Changes to a minibinder against a C-type lectin domain-containing protein

The target is a C-type lectin domain-containing protein from Percomorphaceae.

Target sequence: MKSLTFLISALLVLGSADGENDSFVIVKVISDSASGLSCHHGWTPYGSRCFLYVPARLTWTSAEKFCLSMKANLASVHSYSEHLAIQRMIANVAHANFPAWLGGSDCQREGTWLWSDGTSFNYRYDGVFNNVGGNQHCLHMNFGSANIWNDLQCSHTLPFVCAKKRRTYG

Starting binder sequence: QDEEDMIEFYEEIMDPTLDLFEDLLDADDEGIEKIIEFFEAFLAKESPEMRKKMIKKFKKRIKERKAARQ

In silico complex, binder last:
Amino acid sequence: MKSLTFLISALLVLGSADGENDSFVIVKVISDSASGLSCHHGWTPYGSRCFLYVPARLTWTSAEKFCLSMKANLASVHSYSEHLAIQRMIANVAHANFPAWLGGSDCQREGTWLWSDGTSFNYRYDGVFNNVGGNQHCLHMNFGSANIWNDLQCSHTLPFVCAKKRRTYG
Amino acid sequence: QDEEDMIEFYEEIMDPTLDLFEDLLDADDEGIEKIIEFFEAFLAKESPEMRKKMIKKFKKRIKERKAARQ
């Protein structure tokens, strides 16, 4: 069991070892195979989920409908590491930190944030949740120069992030 | 290989796009252009040749979808 899939610096060191030797290859494909889970092309794996950045602009509700049609939801975020992974995906695809809808909303009761995928709202990245105008009930990321979270009118149109569970390939 | 995989991805987006904009399928040319514009956003990084190819496929899919509604 020779899993160095996250240690890129080990790639060239192991190429000549004959004794027990398999070349240790650190590529994305091997890492996905080792987990027994994978994502379709166009989706970015992280943890137990697949993420898709959609560069087209939709209202929050239309963005959720599009994600649902892809058997996904607008992305929930449950850790700092997951937030950074999504942010890195956007930067890689768009070459900028464009604002993007996430699956959070407090439309039912101001101040009570829920994820559209039904998971617990147990993590909150740095952000401003001041509900200016009393109608900012939808969550997006990459707000301002600090790329923080922000509440915004759900009728605004933004790019967005879908997420779904990774599939086991059999 | 990578080109085939990306073509498959773009083809997988076509019907979700048309489902989202179902009300615009019978619209005038402006409505159809909005549908195409949404799909084109996915193609921003692709070569002109790939963009032309995928837009042609999408226009064909729009035509098929409109015909199937009758």

Every structure described here, and every gain, loss or lack of effect, is computed rather than measured.

1. Problem: F9, in the binder's first helix, rests against H41, G42 and L52 of the target. What does F9N do? Solution: It is predicted to diminish binding greatly, and F9 stays. The model can no longer place the binder with confidence. A small polar amide probably cannot replace the broad nonpolar face that the ring offers this patch.

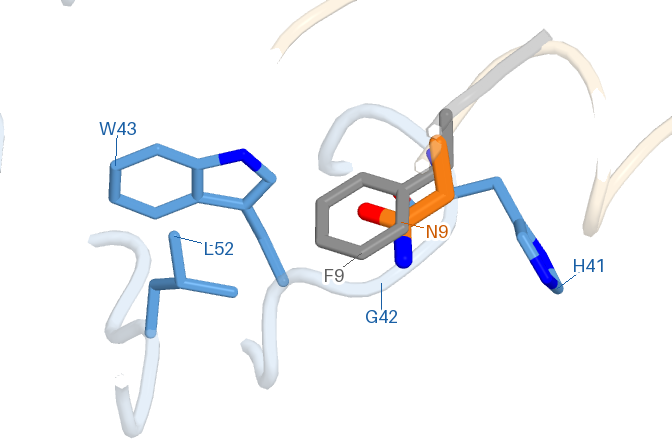
F9N near target residues H41, G42, W43 and L52, with the old side chain in gray, the new one in orange and the target's residues in blue. In every panel, a dashed line is a polar contact in that particular model; the description keeps to bonds found in a majority of the models.

2. Problem: Binder L20, in helix 1, touches target L58, S62 and F66. How does L20M fare? Solution: Predicted binding is reduced, so the change is dropped. Methionine keeps S62 and F66 and reaches target K65 but leaves L58, while binder K45 meets target V93. The longer, more flexible side chain may fit less snugly here.

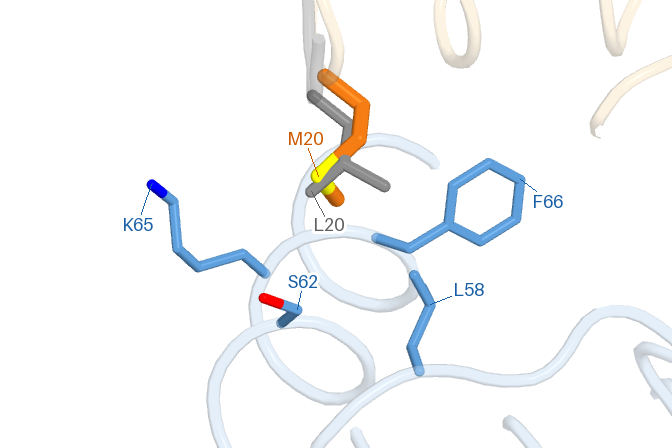
L20M with target residues L58, S62, K65 and F66.

3. Problem: Binder P16 sits within helix 1, against target F66 and M70. What follows from P16A? Solution: The design is expected to be a stronger binder and becomes the parent sequence. Alanine keeps both contacts. Binder E12 now meets target M70 and binder L20 meets target K65, although binder A41 parts from target P55. Proline disrupts helical hydrogen bonding, so replacing it may let the helix settle better against the target.

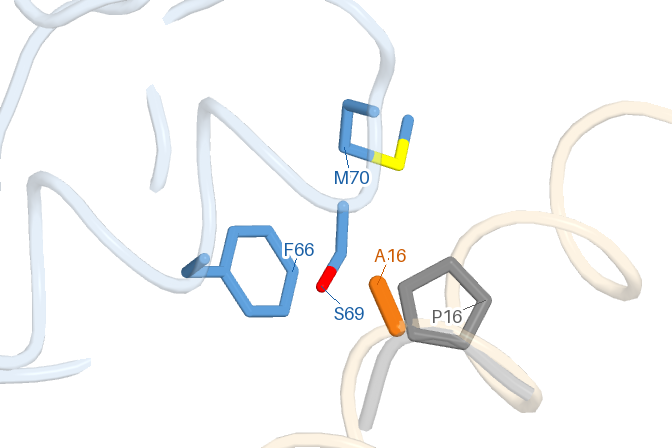
P16A beside target residues F66, S69 and M70.

4. Problem: F42, in the binder's second helix, lies against target V54, P55 and F66. What is the effect of F42V? Solution: It is predicted to boost binding and is carried forward. Valine only grazes target V54, P55 and A56, and binder K45 loses a hydrogen bond to the backbone of target V93. These contacts do not explain the gain, though the ring may have been crowding the interface.

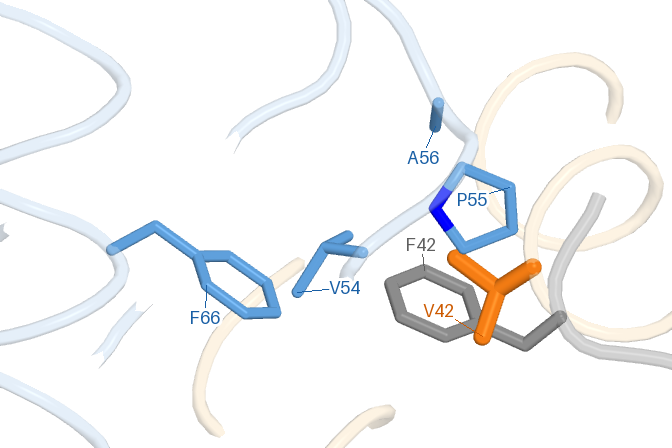
F42V with target residues V54, P55, A56 and F66.

5. Problem: Binder D5, early in helix 1, touches target H41. What does D5E do? Solution: Predicted binding is essentially unchanged, and D5 remains. Glutamate also touches H41 and carries the same charge, so its extra length seems to add little.

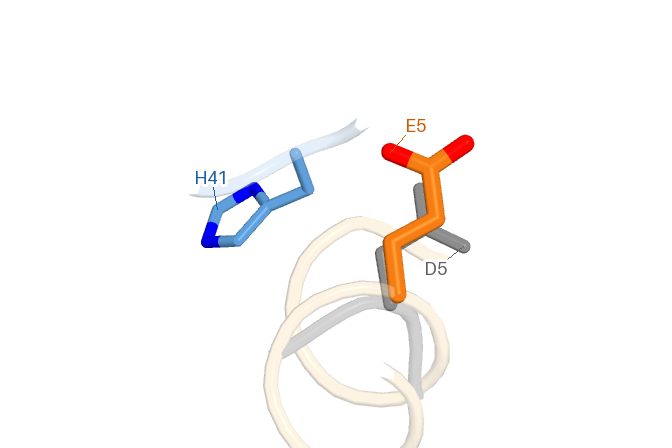
D5E next to target residue H41.

6. Problem: Binder E12, in helix 1, leans on target M70. How does E12V compare? Solution: The design is less likely to bind, by the model, and is set aside. Valine still touches M70, so the contacts offer no explanation. Its lower helix propensity, or the loss of the charge, may be responsible.

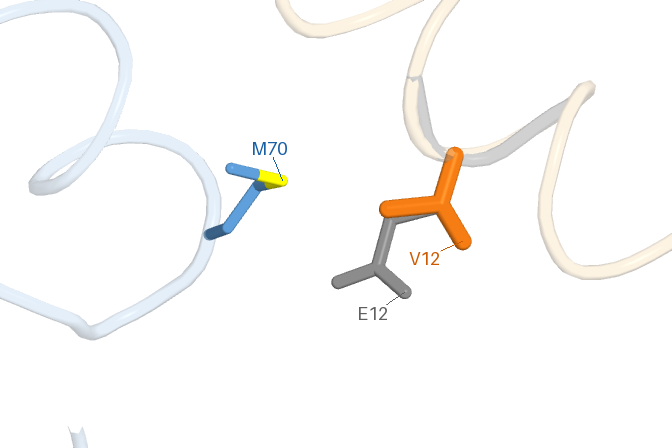
E12V next to target residue M70.

7. Problem: In the parent sequence, L20 contacts target L58, S62, K65 and F66. What happens with L20F? Solution: Predicted binding is sharply reduced, and leucine stays. The ring reaches the same residues, but binder F9 loses contact with target W43, and binder I13 with target F66. Extra bulk here may lever the rest of helix 1 out of position.

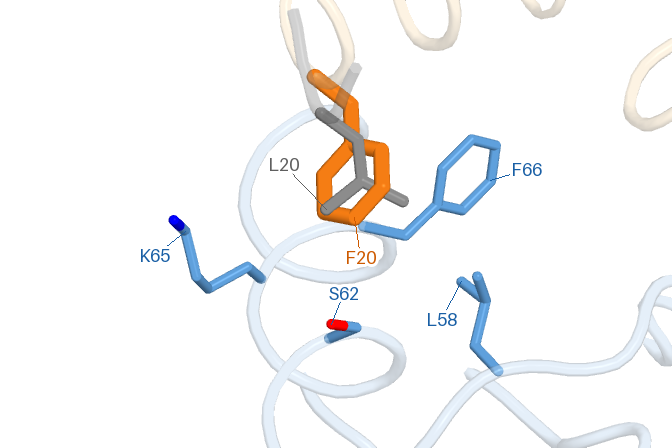
L20F among target residues L58, S62, K65 and F66.

8. Problem: Binder V42, in helix 2, brushes target V54, P55 and A56. What does V42L bring? Solution: The design is expected to be a weaker binder, so valine is retained. Leucine presses against P55 and A56, but binder L20 separates from target K65 and F66, and binder A41 from A56. Like the original phenylalanine, it may take up too much room for the neighboring residues to sit well.

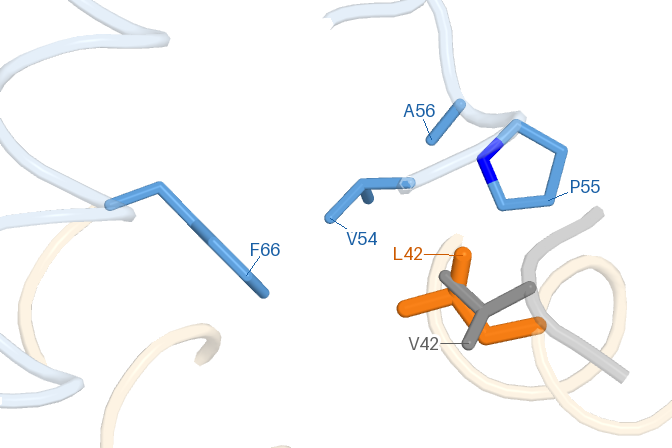
V42L with target residues V54, P55, A56 and F66.

9. Problem: Binder A41, in helix 2, touches target A56. What comes of A41D? Solution: The design is about as likely to bind as before, by the model, and the change is not kept. Aspartate holds the same contact, and its charge apparently finds no partner.

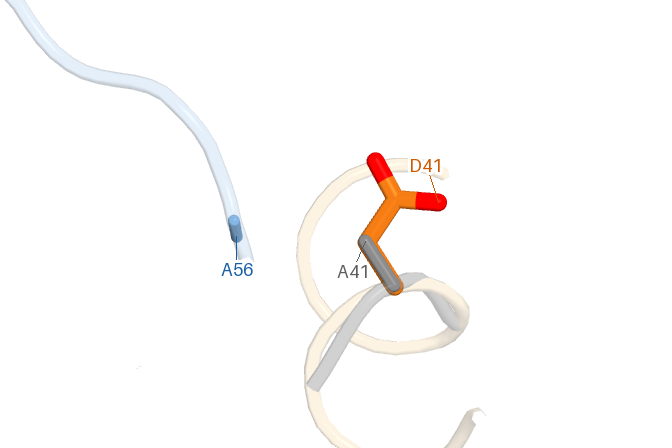
A41D beside target residue A56.

10. Problem: Binder M6, in helix 1, rests on target H41. How does M6S fare? Solution: Predicted binding stays about level, and the parent sequence stands. Serine forms a hydrogen bond with H41. Binder K45 gains contact with target A94, while binder F9 loses target W43. The gains and losses may roughly cancel.

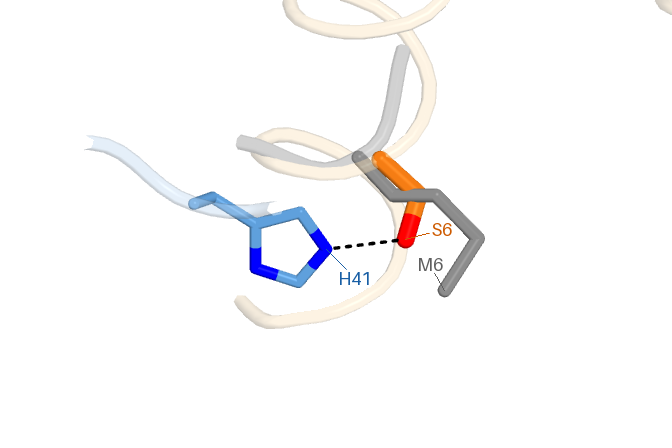
M6S next to target residue H41.

11. Problem: With binder M6 still against target H41, what does M6T do? Solution: It is predicted to leave binding much the same, so methionine stays. Threonine also hydrogen-bonds to H41, and binder F9 again loses target W43. A hydroxyl seems to serve about as well here as methionine's nonpolar contact.

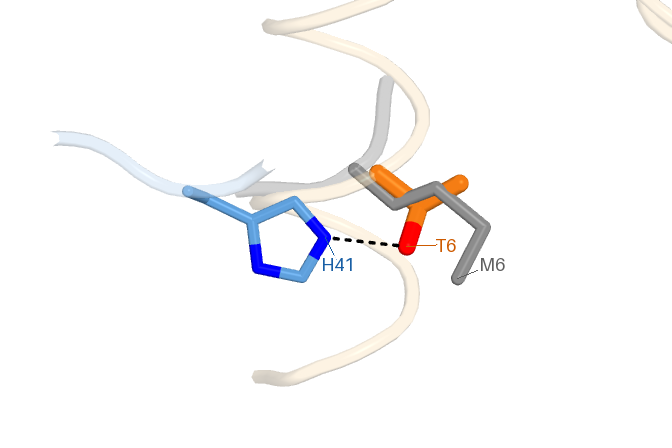
M6T next to target residue H41.

12. Problem: Binder L20 lies among target L58, S62, K65 and F66. What is the effect of L20V? Solution: Predicted binding is improved, and the change joins the parent sequence. Valine gives up S62 but keeps the others. Binder D19 gains a hydrogen bond to target S69, and binder F21 reaches L58. A shorter side chain probably lets this end of helix 1 draw closer, which also fits the setbacks with methionine and phenylalanine.

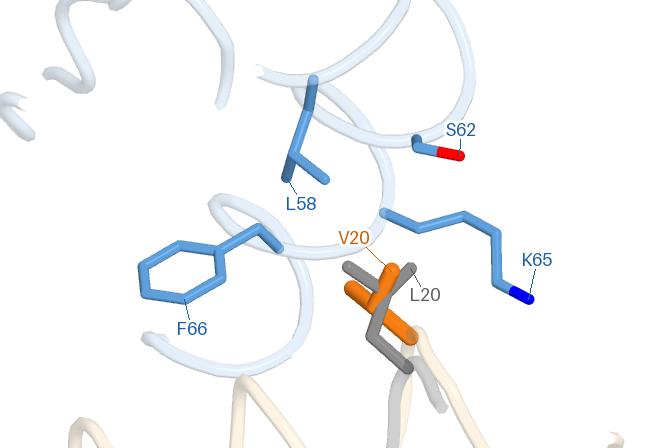
L20V among target residues L58, S62, K65 and F66.

13. Problem: Binder A41 still meets target A56. What follows from A41K? Solution: Predicted binding is about the same, and alanine is retained. Lysine keeps the A56 contact. Since neither charge makes a clear difference, the side chain probably extends toward solvent.

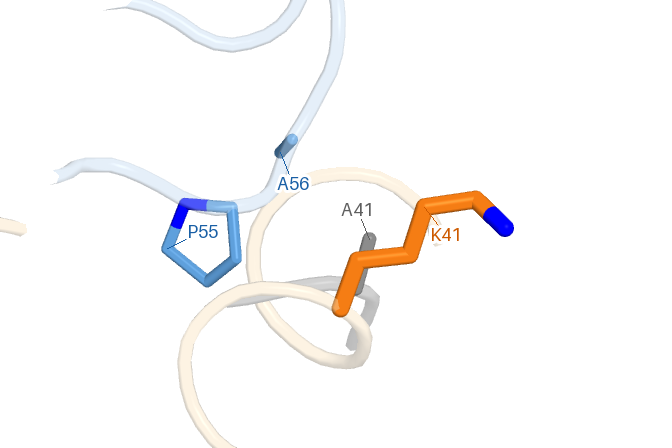
A41K beside target residues P55 and A56.

14. Problem: A68, in the binder's third helix, has no lasting contact with the target. What does A68E do? Solution: The design is expected to bind about as well as the parent sequence and is not adopted. Glutamate likewise finds no stable partner on the target, presumably because it lies away from the interface.

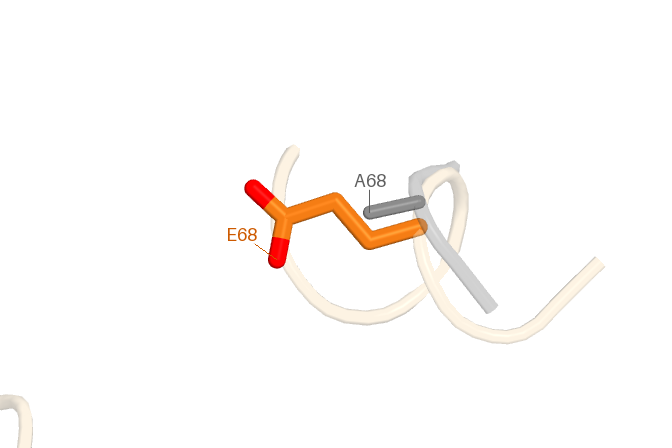
A68E, with no target residue near enough to be drawn.

15. Problem: Binder M6 touches target H41 in a parent sequence that now carries V20. How does M6T fare in this setting? Solution: Predicted binding is again effectively unchanged, and M6 remains. Threonine makes its hydrogen bond to H41, which still appears to be an even trade.

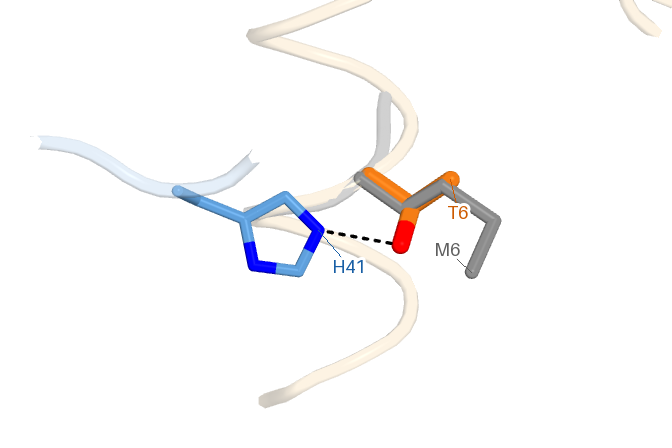
M6T with target residue H41.

16. Problem: Binder I13, in the middle of helix 1, sits against target F66 and M70. What happens with I13W? Solution: The design is far less likely to bind, by the model, so isoleucine stays. Tryptophan keeps both contacts and adds target L52 and V54, but binder E12 loses M70 and binder A41 loses target A56. The large ring may act as a wedge that displaces both helices.

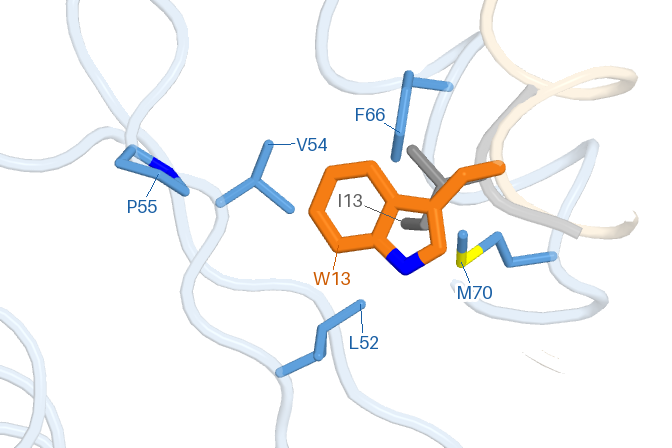
I13W with target residues L52, V54, P55, F66 and M70.

The best design carries P16A, L20V and F42V, and is expected to be a much stronger binder than the starting sequence.

Final binder sequence: QDEEDMIEFYEEIMDATLDVFEDLLDADDEGIEKIIEFFEAVLAKESPEMRKKMIKKFKKRIKERKAARQ

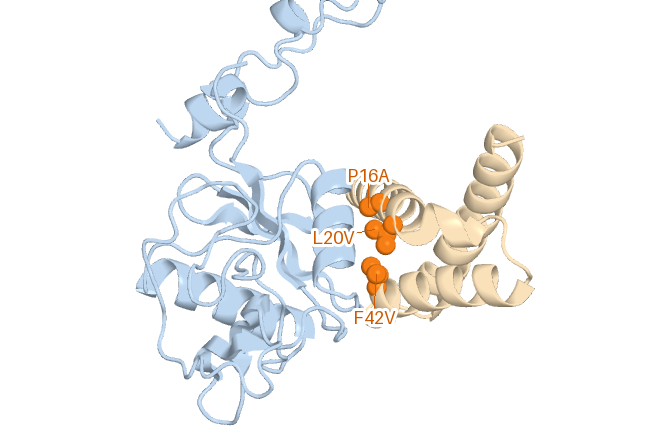
The final complex, with the target in pale blue, the binder in pale orange and the side chains that differ from the start as orange spheres.

The predictions favor a mostly nonpolar face, formed by helices 1 and 2, that covers target F66, M70 and L58. Binder I13 and A16 lie over F66 and M70, while binder V20 and F38 meet L58 and F66. Binder F21 adds to the cover of L58, and binder D19 hydrogen-bonds to target S69, though no step tests D19, F21 or F38. Toward the other end, binder F9 appears to be an aromatic anchor on target H41, G42 and L52.

Within this face, the model prefers compact side chains: alanine over proline at binder position 16, valine at 20 and 42, and isoleucine over tryptophan at 13. It also prefers glutamate to valine at 12. The changes tried at 5, 6, 41 and 68 make little predicted difference, even when they add a charge or a hydrogen bond. The predictions argue against trading the F9 ring for a small polar group, and against adding bulk at 13, 20 or 42, where a larger side chain can keep or gain contacts of its own while its neighbors lose theirs.